The target is a MotY N-terminal domain-containing protein from a Gammaproteobacteria bacterium, and the binder is a 70-residue helical minibinder.

Target sequence: MLTKNNTDTLRLRSLLFSMLVIASSSSAAEFEVGEPWKTIEGWQIRVDRSLDNSCFLIRRYPDNSLLQLGYNKPSQSMYIMVGSPSWQSLEAGEKQPITLRFGHAEPRVIQANRVEQYGVPVLVAGLGPYEKLGDFMNEFMLKHSLRVEYPNAAALRLSLKSSFKGVAVLKDCQKRFDKMEPEKD

Starting design: SIKDLYEALVEAFKKAYKKGDDEAQKKLADLAEKLIKNAAKKGDEQLILYFIGLDEIIAALEEKAKKEKK

All structures and effects described here come from calculation, and none has been measured by experiment.

The binder lies across the target's strands and neighboring loops, mainly through helix 3. There, Glu45, Ile48, Leu49 and Ile52 cover target Tyr79, Met81, Val115, Gln117 and Val124, while Gln46 and Tyr50 meet the loop carrying target Ser50 and Leu51. From helix 1, Lys3 pairs with target Asp52 and Tyr6 rests on target Pro74. From helix 2, Lys37 forms a salt bridge with target Glu94. This design is the initial reference, and each mutant is built on and compared with the reference of the moment.

With p.Ile48Leu, p.Leu49Ala and p.Ile57Val together, predicted affinity decreases. Positions 48 and 57 keep their partners, but alanine at 49 no longer reaches target Tyr79 or Met81. That lost packing is a likely cause, although the three mutations are not separated.

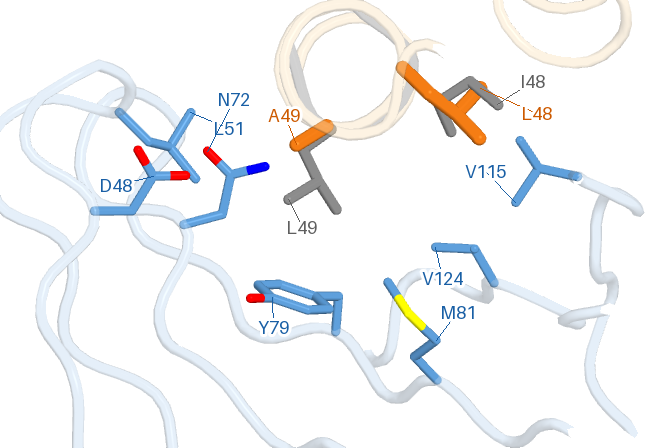
p.Leu49Ala and p.Ile48Leu near target Tyr79, Met81 and Val115, with old side chains in gray, new ones in orange and target residues in blue. In every panel, a dashed line is a polar contact in that particular model; the text counts only contacts that most of the models share.

On its own, p.Leu49Ile is disfavored by the calculation. Leucine nestles against target Leu51, Tyr79 and Met81, and its backbone hydrogen-bonds to target Asn72. The mutant cannot be placed reliably, so its contacts offer no explanation.

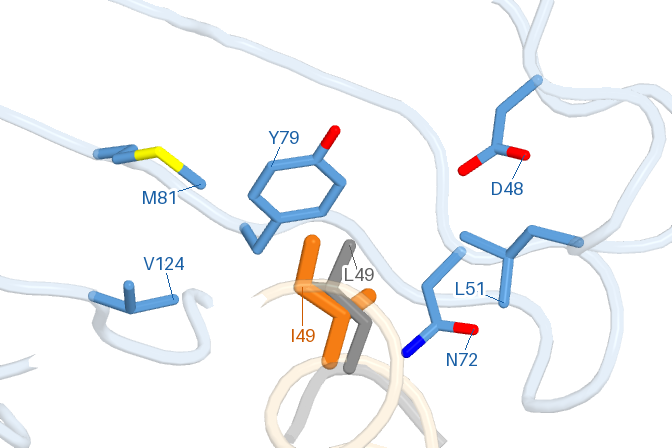
p.Leu49Ile among target Leu51, Asn72, Tyr79 and Met81.

Combining p.Gln46Tyr, p.Leu49Glu and p.Glu63Asp gives a large predicted loss, again with an uncertain binding mode. Putting a charge into the greasy site at 49 could be costly, but the residues that met target Ser50 and Lys132 change as well.

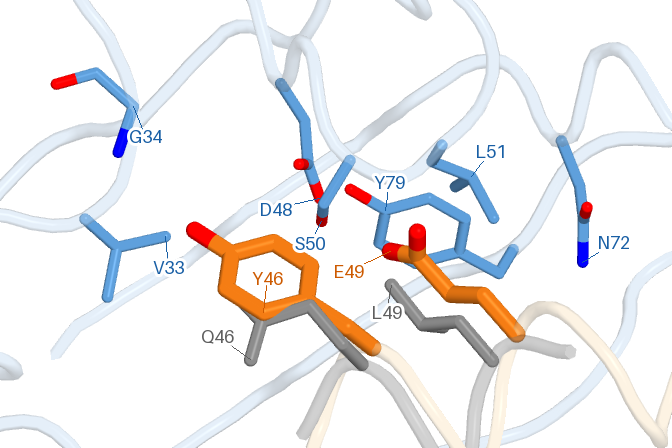
p.Leu49Glu and p.Gln46Tyr, laid onto the reference pose, near target Asp48, Ser50 and Leu51.

The mutation p.Glu45Leu is predicted to stabilize the complex. Glutamate hydrogen-bonded to target Gln68 and Gln117 while lying against Met81 and Gln117. Leucine gives up those side-chain bonds and keeps the packing, though binder Leu49 loses touch with Met81. The bonds probably did not repay the cost of stripping water from a carboxylate. This mutant becomes the reference.

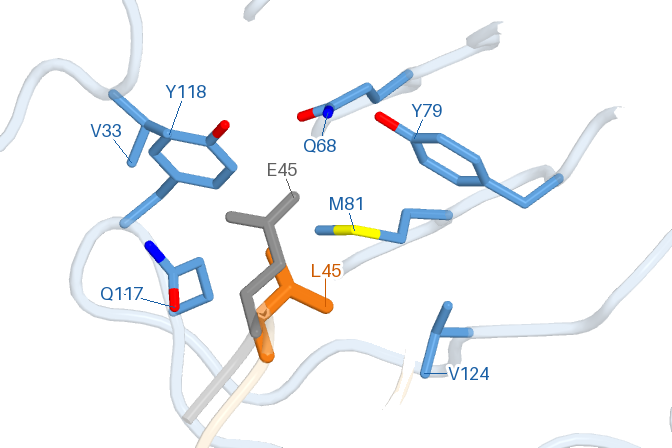
p.Glu45Leu beside target Gln68, Met81 and Gln117.

Shortening that side chain with p.Leu45Val is predicted to be tolerated. Valine trades target Met81 for Val115 and still touches Gln117, suggesting that either aliphatic residue can serve. With no clear gain, leucine stays.

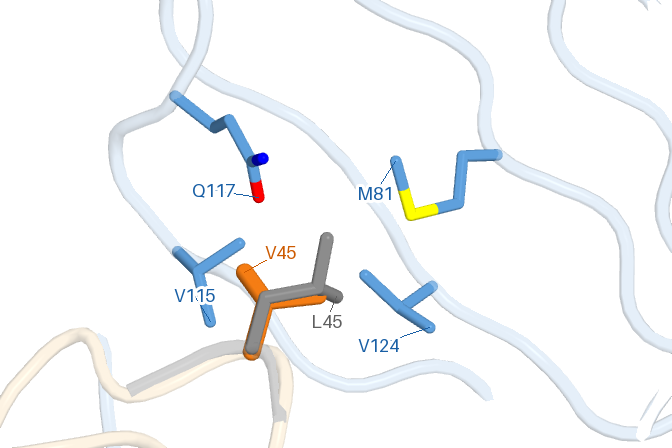
p.Leu45Val with target Met81, Val115 and Gln117.

Together, p.Phe13Leu, p.Ile36Val and p.Lys37Glu leave predicted affinity about the same and are not kept. Position 13 has no lasting target contact either way, and valine at 36 only grazes target Asn113. Glutamate at 37 stays on target Gly93 but loses the salt bridge to Glu94, while binder Glu56 picks up target Ser77. The salt bridge appears dispensable.

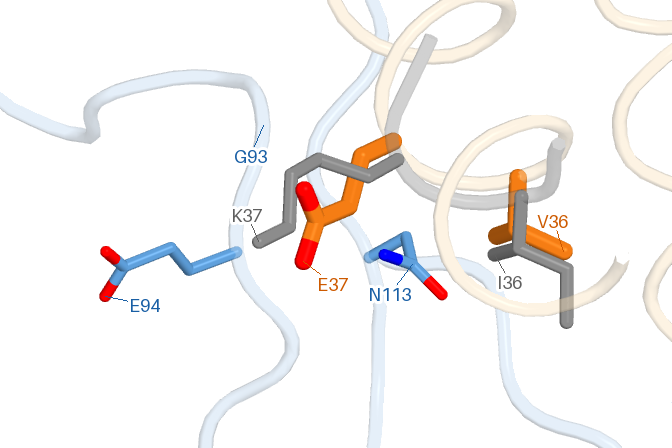
p.Lys37Glu and p.Ile36Val near target Gly93, Glu94 and Asn113.

A predicted loss follows p.Leu49Gln. Glutamine preserves the contacts with target Leu51, Asn72 and Tyr79 and even adds a hydrogen bond to Tyr79. A polar amide presumably suits this hydrophobic site too poorly for the bond to compensate.

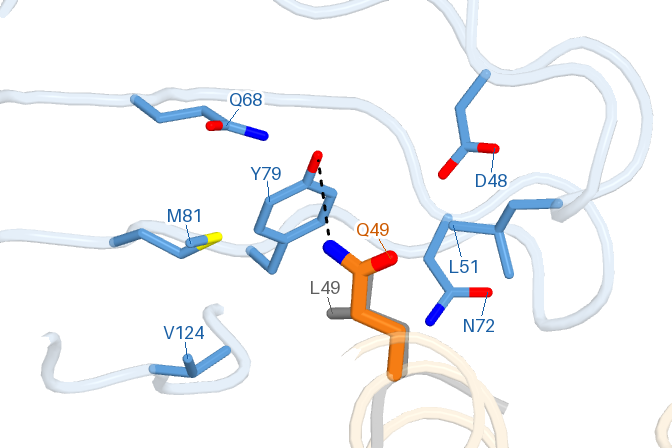
p.Leu49Gln among target Leu51, Asn72 and Tyr79.

Now in the Leu45 background, p.Leu49Ile is predicted to destabilize the complex. Isoleucine touches target Leu51 and Tyr79, keeps the backbone bond to Asn72 and also presses against that residue. No lost contact explains the result; branching at the beta carbon may fit the site or the helix less well.

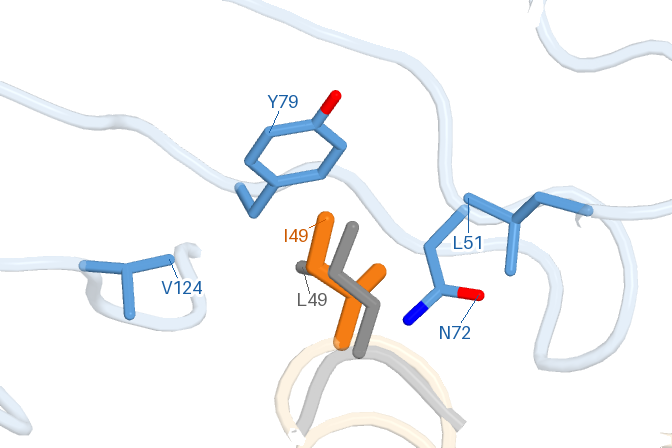
p.Leu49Ile against target Leu51, Asn72 and Tyr79.

In helix 2, p.Ala40Ile is neutral in the calculation. Alanine skims target Ala92, Gly93 and residues 113 to 115, whereas isoleucine settles on Asn113. Extra hydrophobic bulk seems to earn little against this polar partner, and alanine remains.

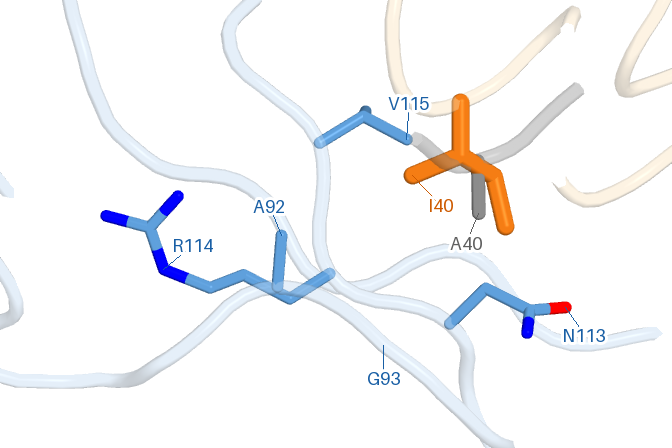
p.Ala40Ile near target Ala92, Gly93 and Asn113.

Predicted affinity is essentially unchanged by p.Lys37Asn. Asparagine replaces the salt bridge with packing on target Glu94 and a hydrogen bond to Asn113, while still touching Gly93. The exchange looks even, and the reference stands.

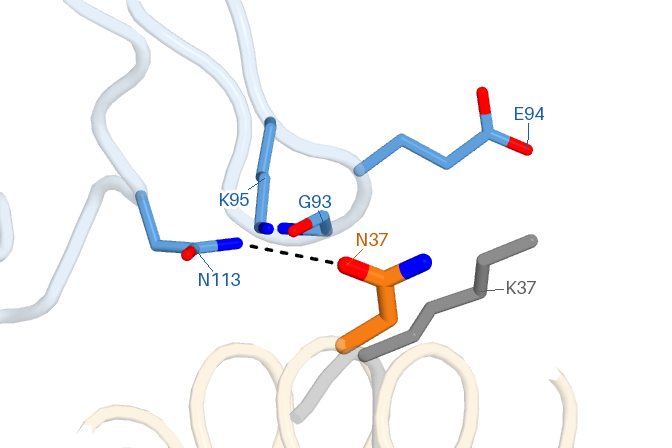
p.Lys37Asn with target Gly93, Glu94 and Asn113.

The combination of p.Leu45His, p.Leu49Glu and p.Ile52Ala is predicted to be severely damaging. No trustworthy arrangement of the complex emerges. The side chains covering target Met81, Tyr79 and Val124 all become polar or smaller at once, which plausibly dismantles the hydrophobic center.

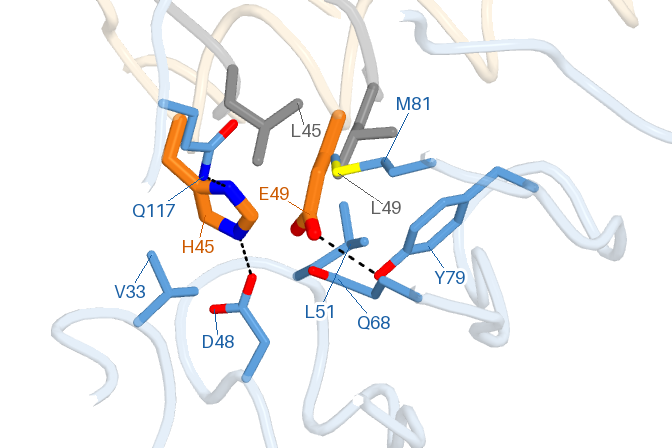
p.Leu49Glu and p.Leu45His near target Asp48, Tyr79, Met81 and Gln117.

Removing a hydroxyl through p.Tyr50Phe decreases predicted affinity. The ring still lies on target Leu51 and Pro74, but both the hydrogen bond to the backbone of target Ser50 and the packing on that residue disappear. This position seems to need a hydrogen-bond donor as well as a ring.

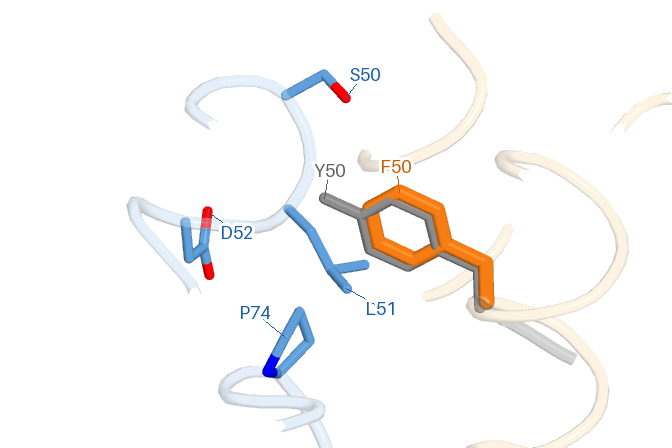
p.Tyr50Phe beside target Ser50, Leu51 and Pro74.

Made alone, p.Leu49Glu is strongly disfavored by the calculation. Glutamate hydrogen-bonds to target Tyr79, as glutamine did, but stops packing on it and brings a negative charge close to target Asp48. Repulsion, on top of burying a charge, would explain the heavier penalty. It may also account for much of the loss in both triple mutants containing Glu49.

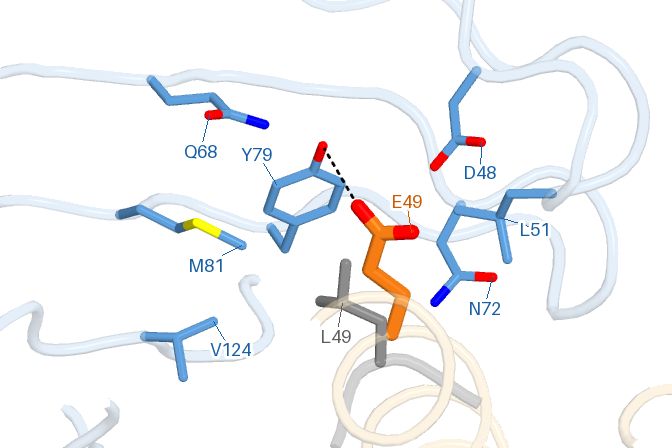
p.Leu49Glu with target Asp48, Leu51 and Tyr79.

In helix 1, p.Tyr6Thr brings a predicted loss. Tyrosine lies on target Pro74 and hydrogen-bonds to its backbone, while threonine is apparently too short to do either. A new salt bridge between binder Glu33 and target Lys95 does not make up the difference.

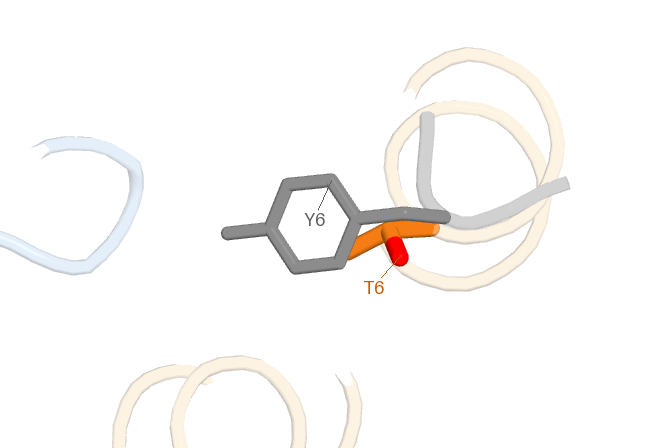
p.Tyr6Thr, with the old binder laid onto the new pose and no target residue near enough to draw.

The pair p.Asp44Asn and p.Gln46Thr is predicted to be advantageous. Glutamine at 46 only rested on target Ser50, whereas threonine also reaches Leu51 and hydrogen-bonds to target Asp48. Loop residue 44, previously without a stable contact, sheds its charge and brushes target Gln117. The threonine contacts offer the more visible explanation, but either mutation could contribute, and both enter the reference.

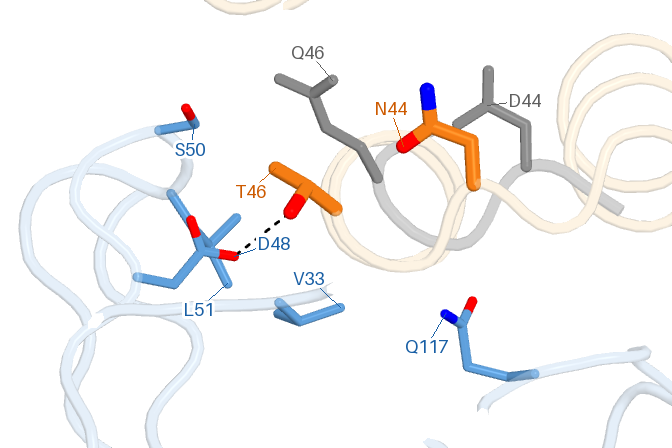
p.Gln46Thr and p.Asp44Asn near target Asp48, Ser50, Leu51 and Gln117.

Introducing p.Lys41Phe with p.Leu45Met decreases predicted affinity. In the current reference, Leu45 touches target Val33, Met81, Gln117 and Val124, and its backbone hydrogen-bonds to Gln117. Methionine retains only Val33 and Met81. Phenylalanine at 41 finds no lasting partner where lysine grazed target Ala92, and binder Lys37 loses its salt bridge. Poorer seating at 45 is a reasonable, though unisolated, cause.

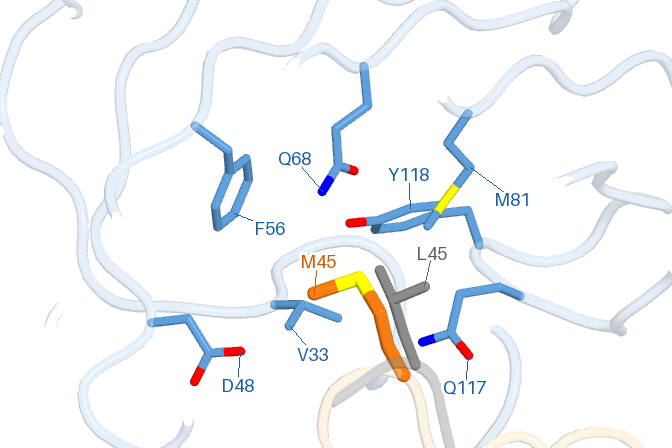
p.Leu45Met among target Val33, Met81 and Gln117.

The mutant carrying p.Lys37Glu, p.Tyr50Trp and p.Ala59Lys is favored by the calculation and becomes the reference. Tryptophan, whose indole NH is a donor, preserves the hydrogen bond to the backbone of target Ser50 and lays a larger ring on Leu51 and Pro74. Binder Thr46 moves its hydrogen bond from target Asp48 to Ser50. Glu37 touches target Gly93 and Glu94 without a salt bridge, and Lys59 comes near the like-charged target Lys95. Tryptophan is thus the most plausible source of the gain, although it is never tested alone.

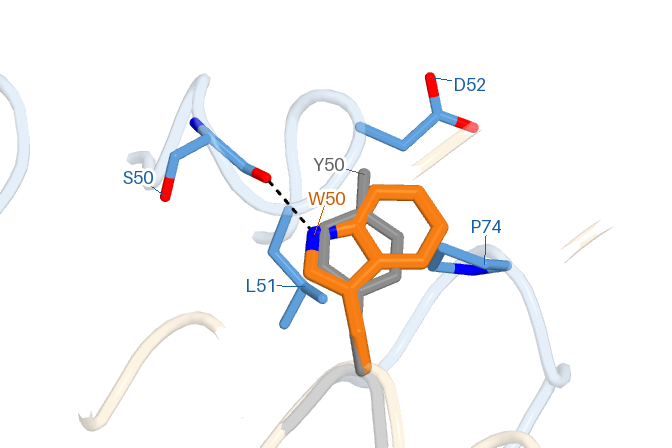
p.Tyr50Trp with target Ser50, Leu51 and Pro74.

This mutant is the best design overall, with a confidently modelled interface and a large predicted gain over the start. It carries p.Lys37Glu, p.Asp44Asn, p.Glu45Leu, p.Gln46Thr, p.Tyr50Trp and p.Ala59Lys.

Final design: SIKDLYEALVEAFKKAYKKGDDEAQKKLADLAEKLIENAAKKGNLTLILWFIGLDEIIKALEEKAKKEKK

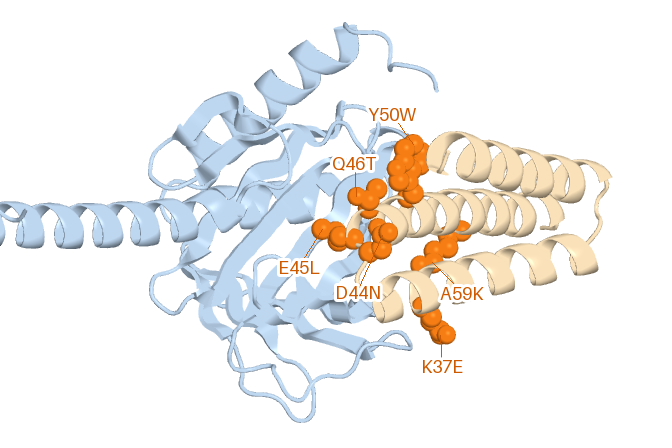
The whole final complex, with the target in pale blue, the binder in pale orange and the side chains that differ from the start as orange spheres.

For this target, the predictions favor a hydrophobic center on helix 3. Position 49 prefers leucine against target Leu51 and Tyr79, and position 45 suits leucine or valine beside target Gln117. Ile48 and Ile52 extend this patch over target Val115 and Val124, though neither is varied alone. Around target Pro74, the calculation favors aromatic residues that can donate a hydrogen bond to the target backbone: tyrosine at 6, and tryptophan or tyrosine at 50. Threonine at 46, paired with asparagine at 44, suits the polar rim, while helix 2 positions 37 and 40 are permissive.

The predictions argue against shrinking Tyr6, removing the donor at 50, leaving a carboxylate at 45, and putting a polar or beta-branched residue at 49. Above all, they disfavor a negative charge at 49, next to target Asp48.